# Designing a minibinder against a DUF6968 protein

The target is a DUF6968 domain-containing protein from an unclassified Mesorhizobium.

Target sequence: MAETFIERHFELGSTDEVTARFFRPVKRELDFCCDYEIAWPDKTRRFHAYGIDEVQALTLALRMAHANLLSSPEAKRGEIRWLGSSDLGLPVDSLPNPPSV

Starting binder sequence: NLEKLRLIRIMFQLLFIATFELIQNNASIKTVKKFKKIAKKYYKKVLKKSKDKKYSESEIELFSILDNLVEEYIEKNKDDDDDDDDDDD

Co-folded model of the target and the binder:
Amino acid sequence: MAETFIERHFELGSTDEVTARFFRPVKRELDFCCDYEIAWPDKTRRFHAYGIDEVQALTLALRMAHANLLSSPEAKRGEIRWLGSSDLGLPVDSLPNPPSV
Amino acid sequence: NLEKLRLIRIMFQLLFIATFELIQNNASIKTVKKFKKIAKKYYKKVLKKSKDKKYSESEIELFSILDNLVEEYIEKNKDDDDDDDDDDD
Repeated sequence: MAETFIERHFELGSTDEVTARFFRPVKRELDFCCDYEIAWPDKTRRFHAYGIDEVQALTLALRMAHANLLSSPEAKRGEIRWLGSSDLGLPVDSLPNPPSV
Repeated sequence: NLEKLRLIRIMFQLLFIATFELIQNNASIKTVKKFKKIAKKYYKKVLKKSKDKKYSESEIELFSILDNLVEEYIEKNKDDDDDDDDDDD
């Protein structure tokens, strides 16, 4: 739980960074849990993603972290970059097109 | 009951992601509102059935993020066409 499995560091403005940290998925009583953190310079926010197996839990954690980052005021101001780009390189799957609306 | 809680938590997370991705793909405000409404239903079920406050804290923050995203999306798209006559409370 406390051991980071994978992480990505993002540029935050010119001098800071924000980090997405993902913990190894672990089996719980009901399901699998992949915790993740968004570590801002002044505080770290921790979340829990759940899935039927390790892959789903990890996949949901990656997608939820992407949503967390993009919804932040920092992202809206264009301050979060990865390799110099506002494209954070996190999983963004296209939604299947519903048959007509 | 424990199997129902598992399903409810996973459903909330899937609805959170689906709503976010609908916004990213410029889905209609009607569709986005519908998905948020369903997500809120499952969110409230998670709060009711969860005895572990740690799990509730995560869902509380995630729903707050979702609520803000949808509110922002409505505001951004409402200014373009049809926002003058519908004040829903």

All structures and effects described here are computed predictions, and none has been verified by experiment.

## Step 1

Val32Ile + Tyr73Phe, in the binder's second and third helices, is predicted to leave binding about unchanged. Neither position holds a steady contact with the target before or after these conservative mutations. Elsewhere, binder Leu2 slips off target Leu30 at no apparent cost. The starting sequence remains the working design, the best so far and the basis for the next step.

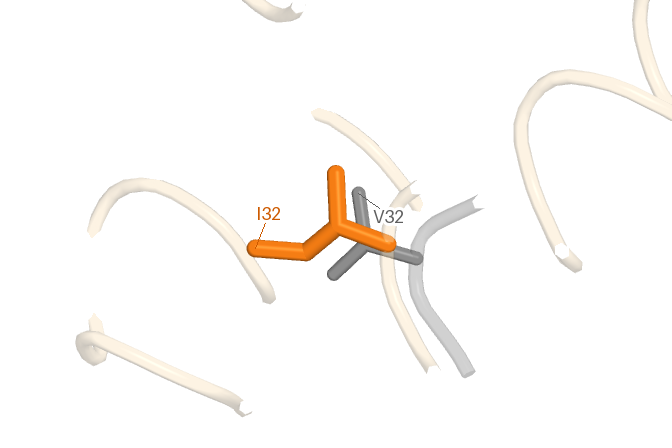
Val32Ile, with no target residue near enough to draw; close-ups show old side chains in gray, new ones in orange and target residues in blue. Dashes in these pictures mark polar contacts in a single prediction; the text follows the consensus of the predictions, so the two can differ.

## Step 2

Arg9Glu + Glu61Gln + Ile65Leu + Leu69Pro is predicted to impair binding, and yields no reliable bound structure. In the working design, binder Arg9 forms a salt bridge with target Asp31, and binder Glu61 forms one with target Arg45. The mutations reverse the first charge and neutralize the second, while proline may distort the binder's third helix. Any of these could be responsible, and the set is dropped.

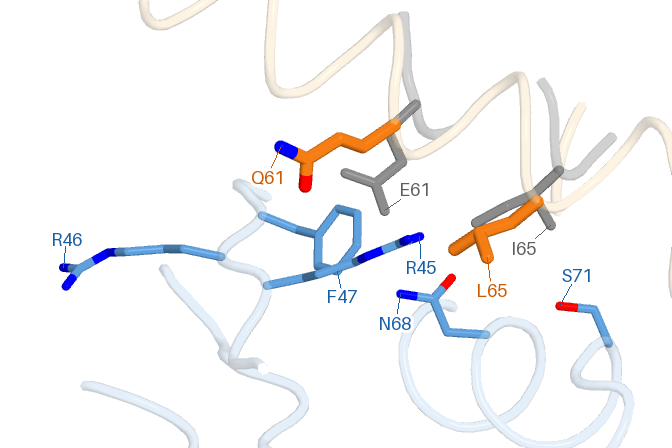
Ile65Leu and Glu61Gln beside target Arg45, Phe47, Asn68 and Ser71.

## Step 3

Arg9Ile + Phe16Val is also predicted to impair binding. Both sites lie in the binder's first helix, where Arg9 rests against target Tyr50 as well as pairing with Asp31, and Phe16 covers target Met64 and Ala67. Isoleucine has no charge and valine has less reach, so both patches may suffer, but the new complex is too uncertain to tell. The working design stays.

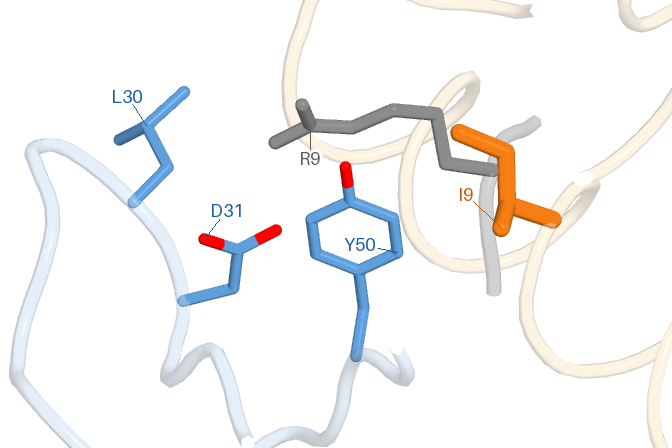
Arg9Ile with target Leu30, Asp31 and Tyr50.

## Step 4

With Leu2His + Lys54Glu, predicted binding holds steady. Binder His2 keeps the leucine's contact with target Leu30 and adds a hydrogen bond to target Glu29. Binder Glu54 settles against target His48, which the lysine only grazed. Added contacts do not necessarily make a better design, and neither mutation is kept.

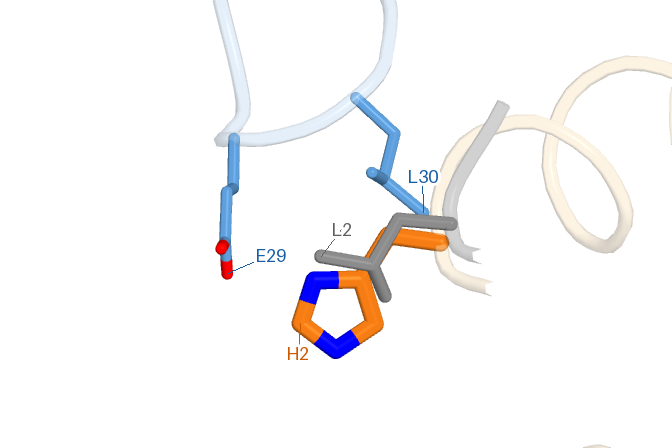
Leu2His next to target Glu29 and Leu30.

## Step 5

Phe20Val + Asn25His + Lys34Arg is predicted to improve binding, and becomes the working design. Binder Phe20 spanned Ala67 and Leu70 on a target helix. The smaller valine keeps Ala67, while binder Gln24 takes over the contact with Leu70. Removing the ring may let the two helices fit together better. Binder positions 25 and 34 have no lasting target contact, although an indirect contribution cannot be excluded.

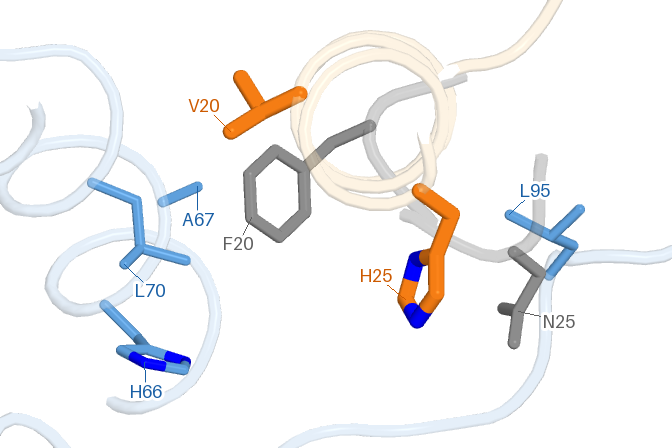
Phe20Val and Asn25His near target His66, Ala67, Leu70 and Leu95.

## Step 6

Arg9Ala + Leu14Trp is predicted to impair binding severely, with no dependable placement of the binder. Alanine cannot replace the arginine's salt bridge to target Asp31. Binder Leu14 only brushed target Leu60 and Arg63, and a bulky tryptophan may not fit there. The two effects cannot be separated, and both mutations are discarded.

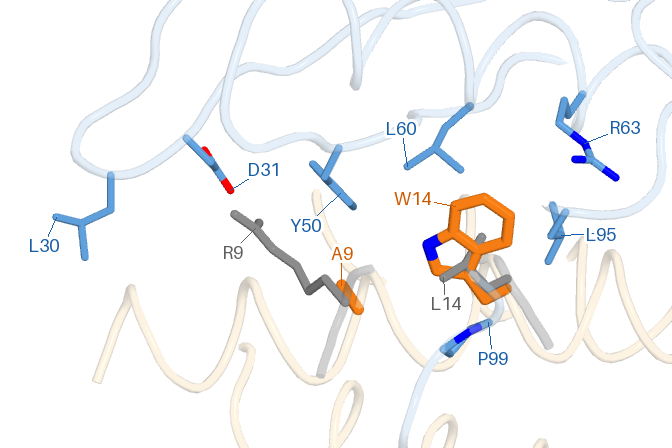
Leu14Trp and Arg9Ala with target Asp31, Tyr50, Leu60 and Arg63.

## Step 7

Arg6Glu + Glu72Lys is predicted to impair binding and is not adopted. Binder Glu6 still lies against the target loop, but now presents a negative charge to Asp31, and binder Leu2 and Leu5 lose contact with target Leu30. In the third helix, binder Lys72 gives up the salt bridge to target Lys76. Each reversal puts like charges near one another, a plausible cause of the decline.

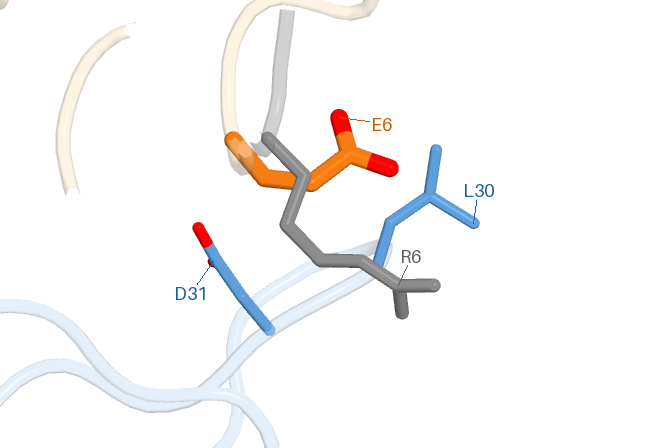
Arg6Glu beside target Leu30 and Asp31.

## Step 8

The pair Glu21Gln + Gln24Asp is predicted to improve binding. In the working design, binder Glu21 only skims target Arg63, Val92 and Asp93. Glutamine instead hydrogen bonds to the backbone of Asp93 and lies against target Leu95. Its neutral amide can donate a hydrogen bond and avoids repulsion from the aspartate, which may explain the gain. Binder Asp24 preserves the contact with target Leu70. Both mutations are carried forward.

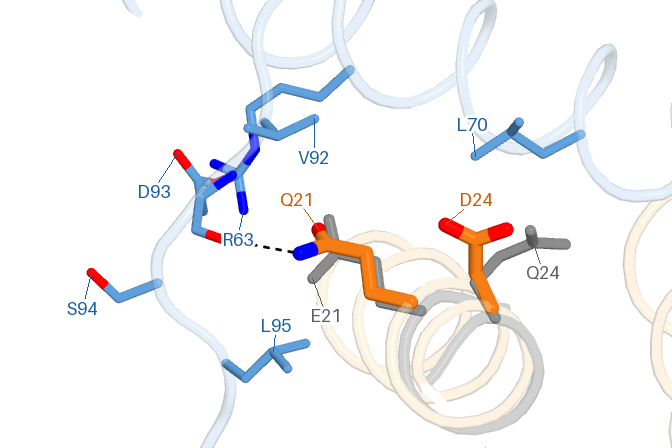
Glu21Gln and Gln24Asp with target Arg63, Leu70, Asp93 and Leu95.

## Step 9

For Asp24Ile + Leu62Met, the prediction is sharply impaired binding. Although hydrophobic, binder Ile24 makes less contact with target Leu70 than the aspartate did, and binder Phe16 loses target Ala67. Binder Met62 reaches the same target residues as leucine, Phe47 and Met64. The first helix may sit less well, but these shifts hardly account for so large a loss. The working design is unchanged.

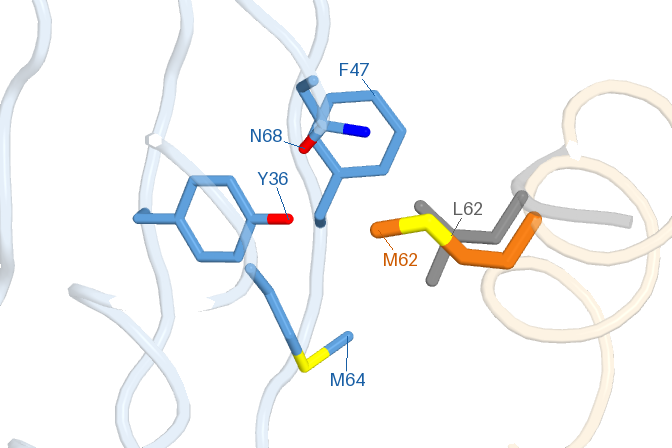
Leu62Met among target Tyr36, Phe47, Met64 and Asn68.

## Step 10

Asp24Asn + Glu61Asp is predicted to impair binding, so neither is retained. Binder Asp61 keeps its charge and its contact with target Phe47, but the salt bridge to target Arg45 disappears, probably because the side chain is one carbon shorter. Binder Asn24 makes only marginal contact with target Leu70, and binder Leu5 leaves target Leu30. Even conservative mutations can disturb contacts that depend on reach.

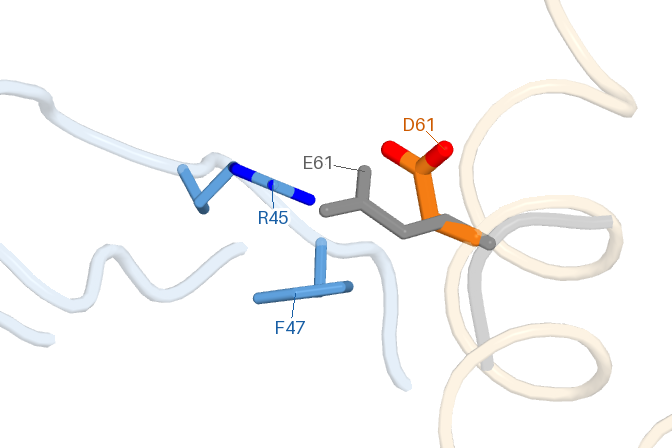
Glu61Asp with target Arg45 and Phe47.

## Step 11

Arg6Tyr + Gln13Tyr + Ile65Leu is predicted to impair binding greatly, and the set is rejected. Binder Gln13 normally fits against target Ala49, Tyr50 and Met64 and hydrogen bonds to the Tyr50 backbone. Binder Arg6 lies on target Leu30 and Asp31, and binder Ile65 on target Phe47. The new rings may crowd the interface, but no trustworthy bound structure emerges to test that idea.

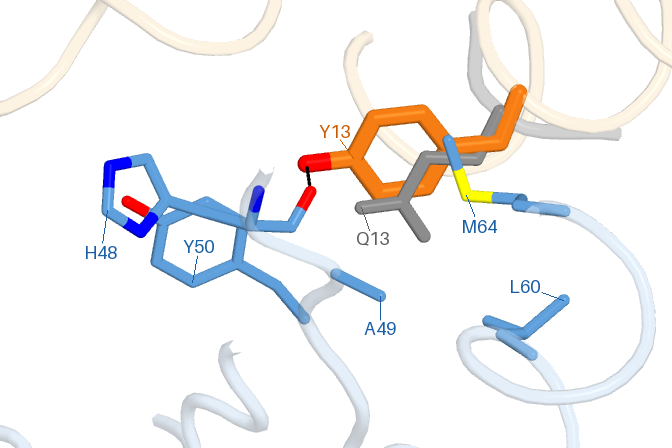
Gln13Tyr surrounded by target Ala49, Tyr50, Leu60 and Met64.

## Step 12

Arg6Gly + Ile65Phe is predicted to impair binding heavily and is set aside. Lacking a side chain, binder Gly6 scarcely meets target Asp31, and glycine also tends to destabilize helices. Binder Phe65, despite its size, only grazes the target Phe47 that isoleucine sat against. Binder Ile10 and Ser58 pick up contacts with the target's strands, apparently too little to compensate as binder Leu5 loses target Leu30 and binder Phe16 loses target Met64.

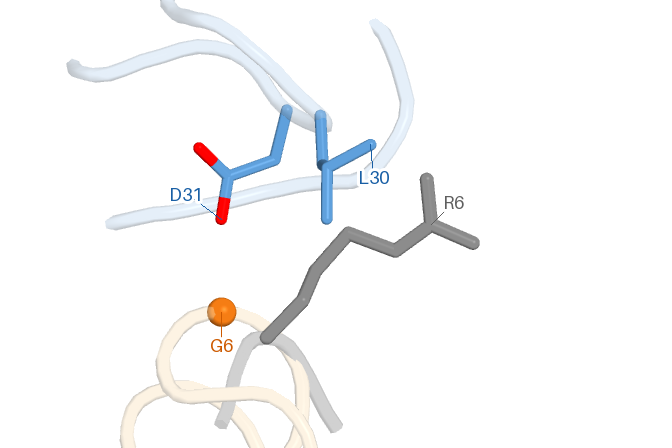
Arg6Gly near target Leu30 and Asp31.

## Step 13

Substantially impaired binding is predicted for Arg9Leu + Gln13Tyr. Binder Leu9 still touches target Tyr50 but cannot pair with Asp31. Binder Tyr13 retains the hydrogen bond to the target's Tyr50 backbone, yet no longer packs against that residue, and binder Gln21 loses target Leu95. The missing salt bridge is a likely contributor, since every Arg9 replacement so far has come with a decline. The working design stands.

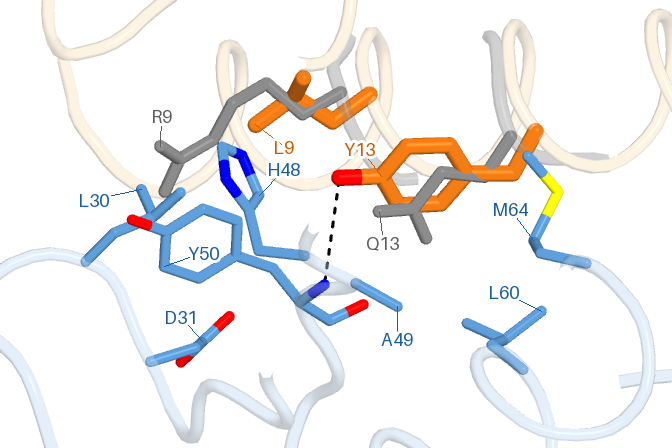
Gln13Tyr and Arg9Leu with target Asp31, Ala49, Tyr50 and Met64.

## Step 14

Tyr55Arg + Ser58Asp + Leu62Met, all in the binder's third helix, is predicted to impair binding markedly. Binder Arg55 loses the tyrosine's hydrogen bond to target Glu29, while Asp58 keeps the serine's bond to the backbone of target His48. Binder Met62 withdraws from target Phe47 and barely reaches Met64. Poorer hydrophobic packing is one possible cause, and none of the three is kept.

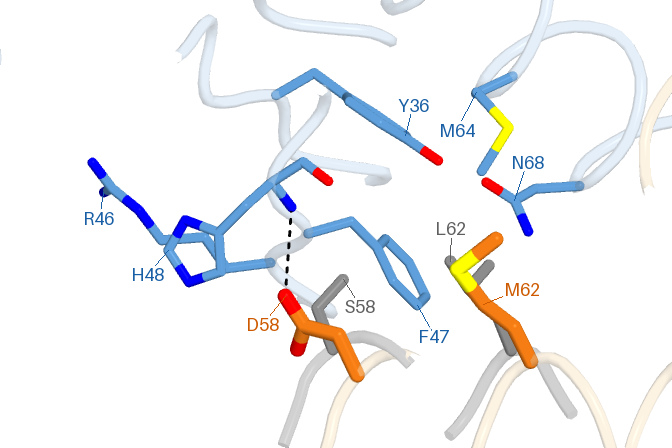
Leu62Met and Ser58Asp beside target Phe47, His48 and Met64.

## Step 15

Ile17Val + Tyr55Leu + Leu69Ser + Glu72Asp is predicted to improve binding, giving a new working design. Binder Val17 retains target Arg63 and Met64, while binder Leu14 gains target Leu60 and binder Ser58 gains target Phe47.

Other contacts fade. Binder Leu55 has no bond to target Glu29, Ser69 and Asp72 only brush the target around Ser71 and Lys76, and binder Phe16 loses target Met64. Smaller side chains may let the binder settle differently, but the contacts do not clearly explain the gain. They do suggest that the Glu29 bond and the Lys76 salt bridge are dispensable.

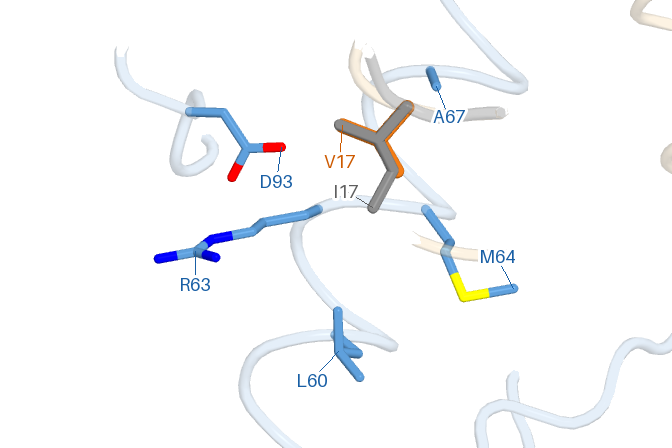
Ile17Val with target Leu60, Arg63, Met64 and Ala67.

## Step 16

Arg9Val + Ser58His + Leu62Met + Lys76Gly is predicted to impair binding steeply and is abandoned. Binder Val9 keeps target Tyr50 but loses the Asp31 salt bridge, again a likely cost. Binder His58 and Met62 preserve their predecessors' contacts, and the binder's own position 76 has no steady target partner. Binder Gln13 also shifts away from target Ala49 and Tyr50 toward His48 and Leu60, suggesting a wider disturbance.

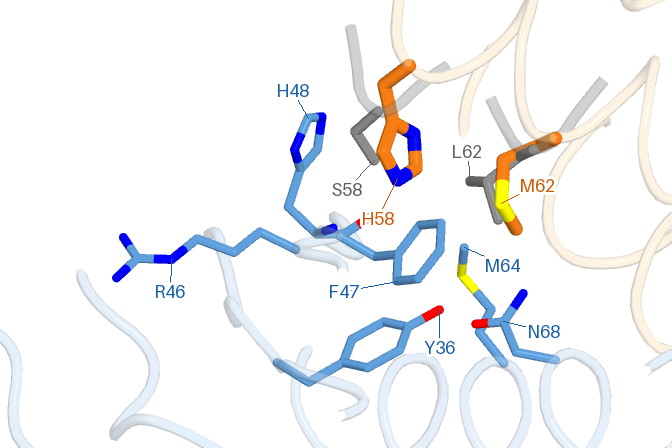
Ser58His and Leu62Met near target Phe47, His48 and Met64.

## Step 17

Glu61Met + Leu62Met + Asp72Glu is predicted to impair binding. Binder Met61 still lies against target Arg45 and Phe47 but cannot form a salt bridge, and Met62 keeps the leucine's partners. Binder Glu72 restores the bridge to target Lys76 without rescuing the design. The Arg45 pairing may be the more valuable one, although Leu62Met could also be to blame. The working design is kept.

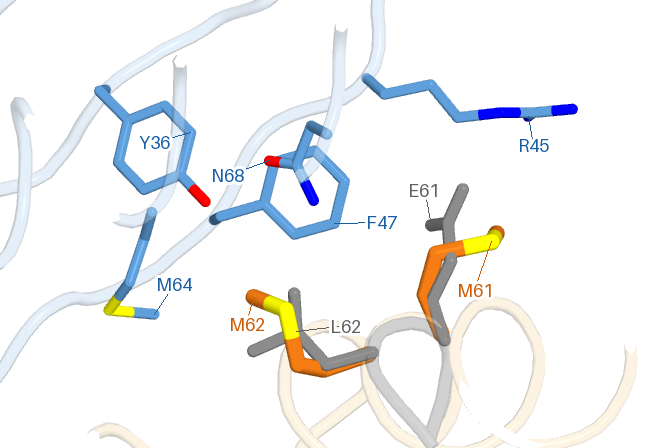
Leu62Met and Glu61Met with target Arg45, Phe47 and Met64.

## Step 18

Ser64Glu + Leu66Ala is predicted to impair binding and is not carried forward. Neither of these third-helix binder positions steadily touches the target, and binder Phe16 actually regains target Met64, so the contacts offer no explanation. Removing the leucine could loosen the binder's own fold, but that is conjecture.

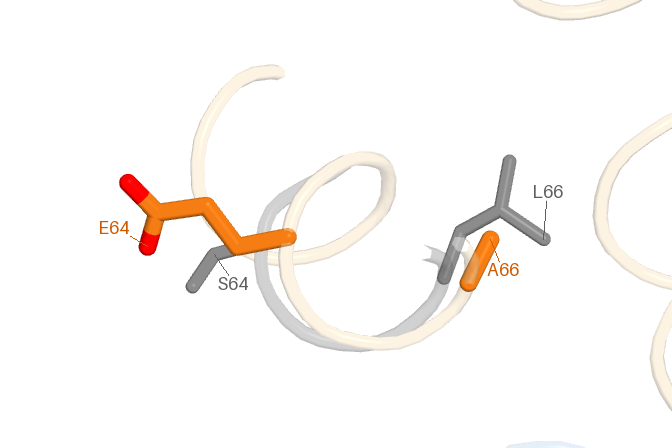
Ser64Glu and Leu66Ala, with no target residue close enough to be shown.

## Step 19

Ile38Ala + Glu59Val is predicted to improve binding, and both mutations join the working design. Binder position 38, in the second helix, has no steady target contact, and Val59 loses the glutamate's faint touch on target Tyr50. The effect therefore seems indirect. Binder Arg6 gains target Ile52, Phe16 regains target Met64 and Leu55 meets target Tyr50, while binder Ile10 and Ser58 lose target Gly51 and Phe47, respectively.

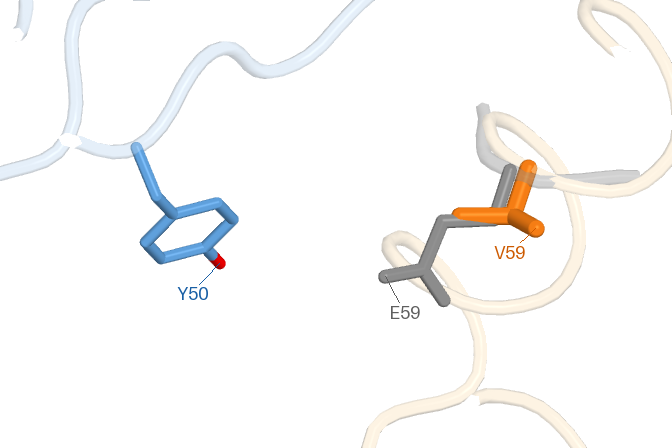
Glu59Val beside target Tyr50.

## The final design

The best design combines the mutations of steps 5, 8, 15 and 19. It is predicted to bind far better than the starting sequence, and its interface is modelled with confidence.

Final binder sequence: NLEKLRLIRIMFQLLFVATVQLIDHNASIKTVKRFKKAAKKYYKKVLKKSKDKKLSESVIELFSILDNSVEDYIEKNKDDDDDDDDDDD

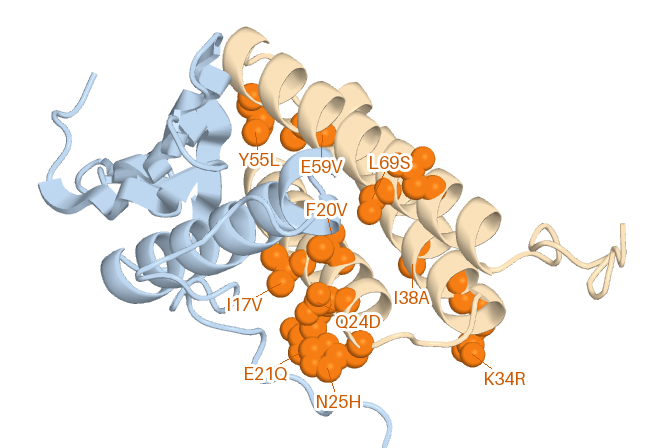
The whole final complex, with the target in pale blue, the binder in pale orange and side chains that differ from the start as orange spheres.

## What the predictions favor for this target

The binder's first and third helices carry the interface. Because mutations always came in groups, preferences at single positions are inferences.

The most consistent pattern involves two salt bridges: binder Arg9 with target Asp31, and binder Glu61 with target Arg45. Every design replacing either binder residue is predicted to bind less well, even with aspartate at 61, so reach appears to matter along with charge. Arginine is also favored at binder position 6, against the target loop bearing Leu30 and Asp31.

On the target's strands, the predictions favor binder Gln13 and Ser58, which hydrogen bond to the backbones of Tyr50 and His48, and the branched hydrophobic residues Leu62 and Ile65 against target Phe47. Along the target helix, they favor binder Phe16 over Met64 and Ala67, accompanied by compact valines at 17 and 20. Beyond these, binder Gln21 offers a neutral amide to the backbone of target Asp93, and binder Asp24 lies against target Leu70.

The region around target Lys76 seems more forgiving. Binder Ser69 hydrogen bonds to it and Asp72 forms a salt bridge with it in the final complex, but predicted binding improved even while those contacts were faint.

The predictions argue against like charges facing target Asp31 or Lys76, bulky rings at binder positions 13, 14 and 65, methionine at 62, and glycine or proline within the contacting stretches of helix. Overall, they favor well-placed charges and backbone hydrogen bonds, supported by hydrophobic side chains just large enough to fit.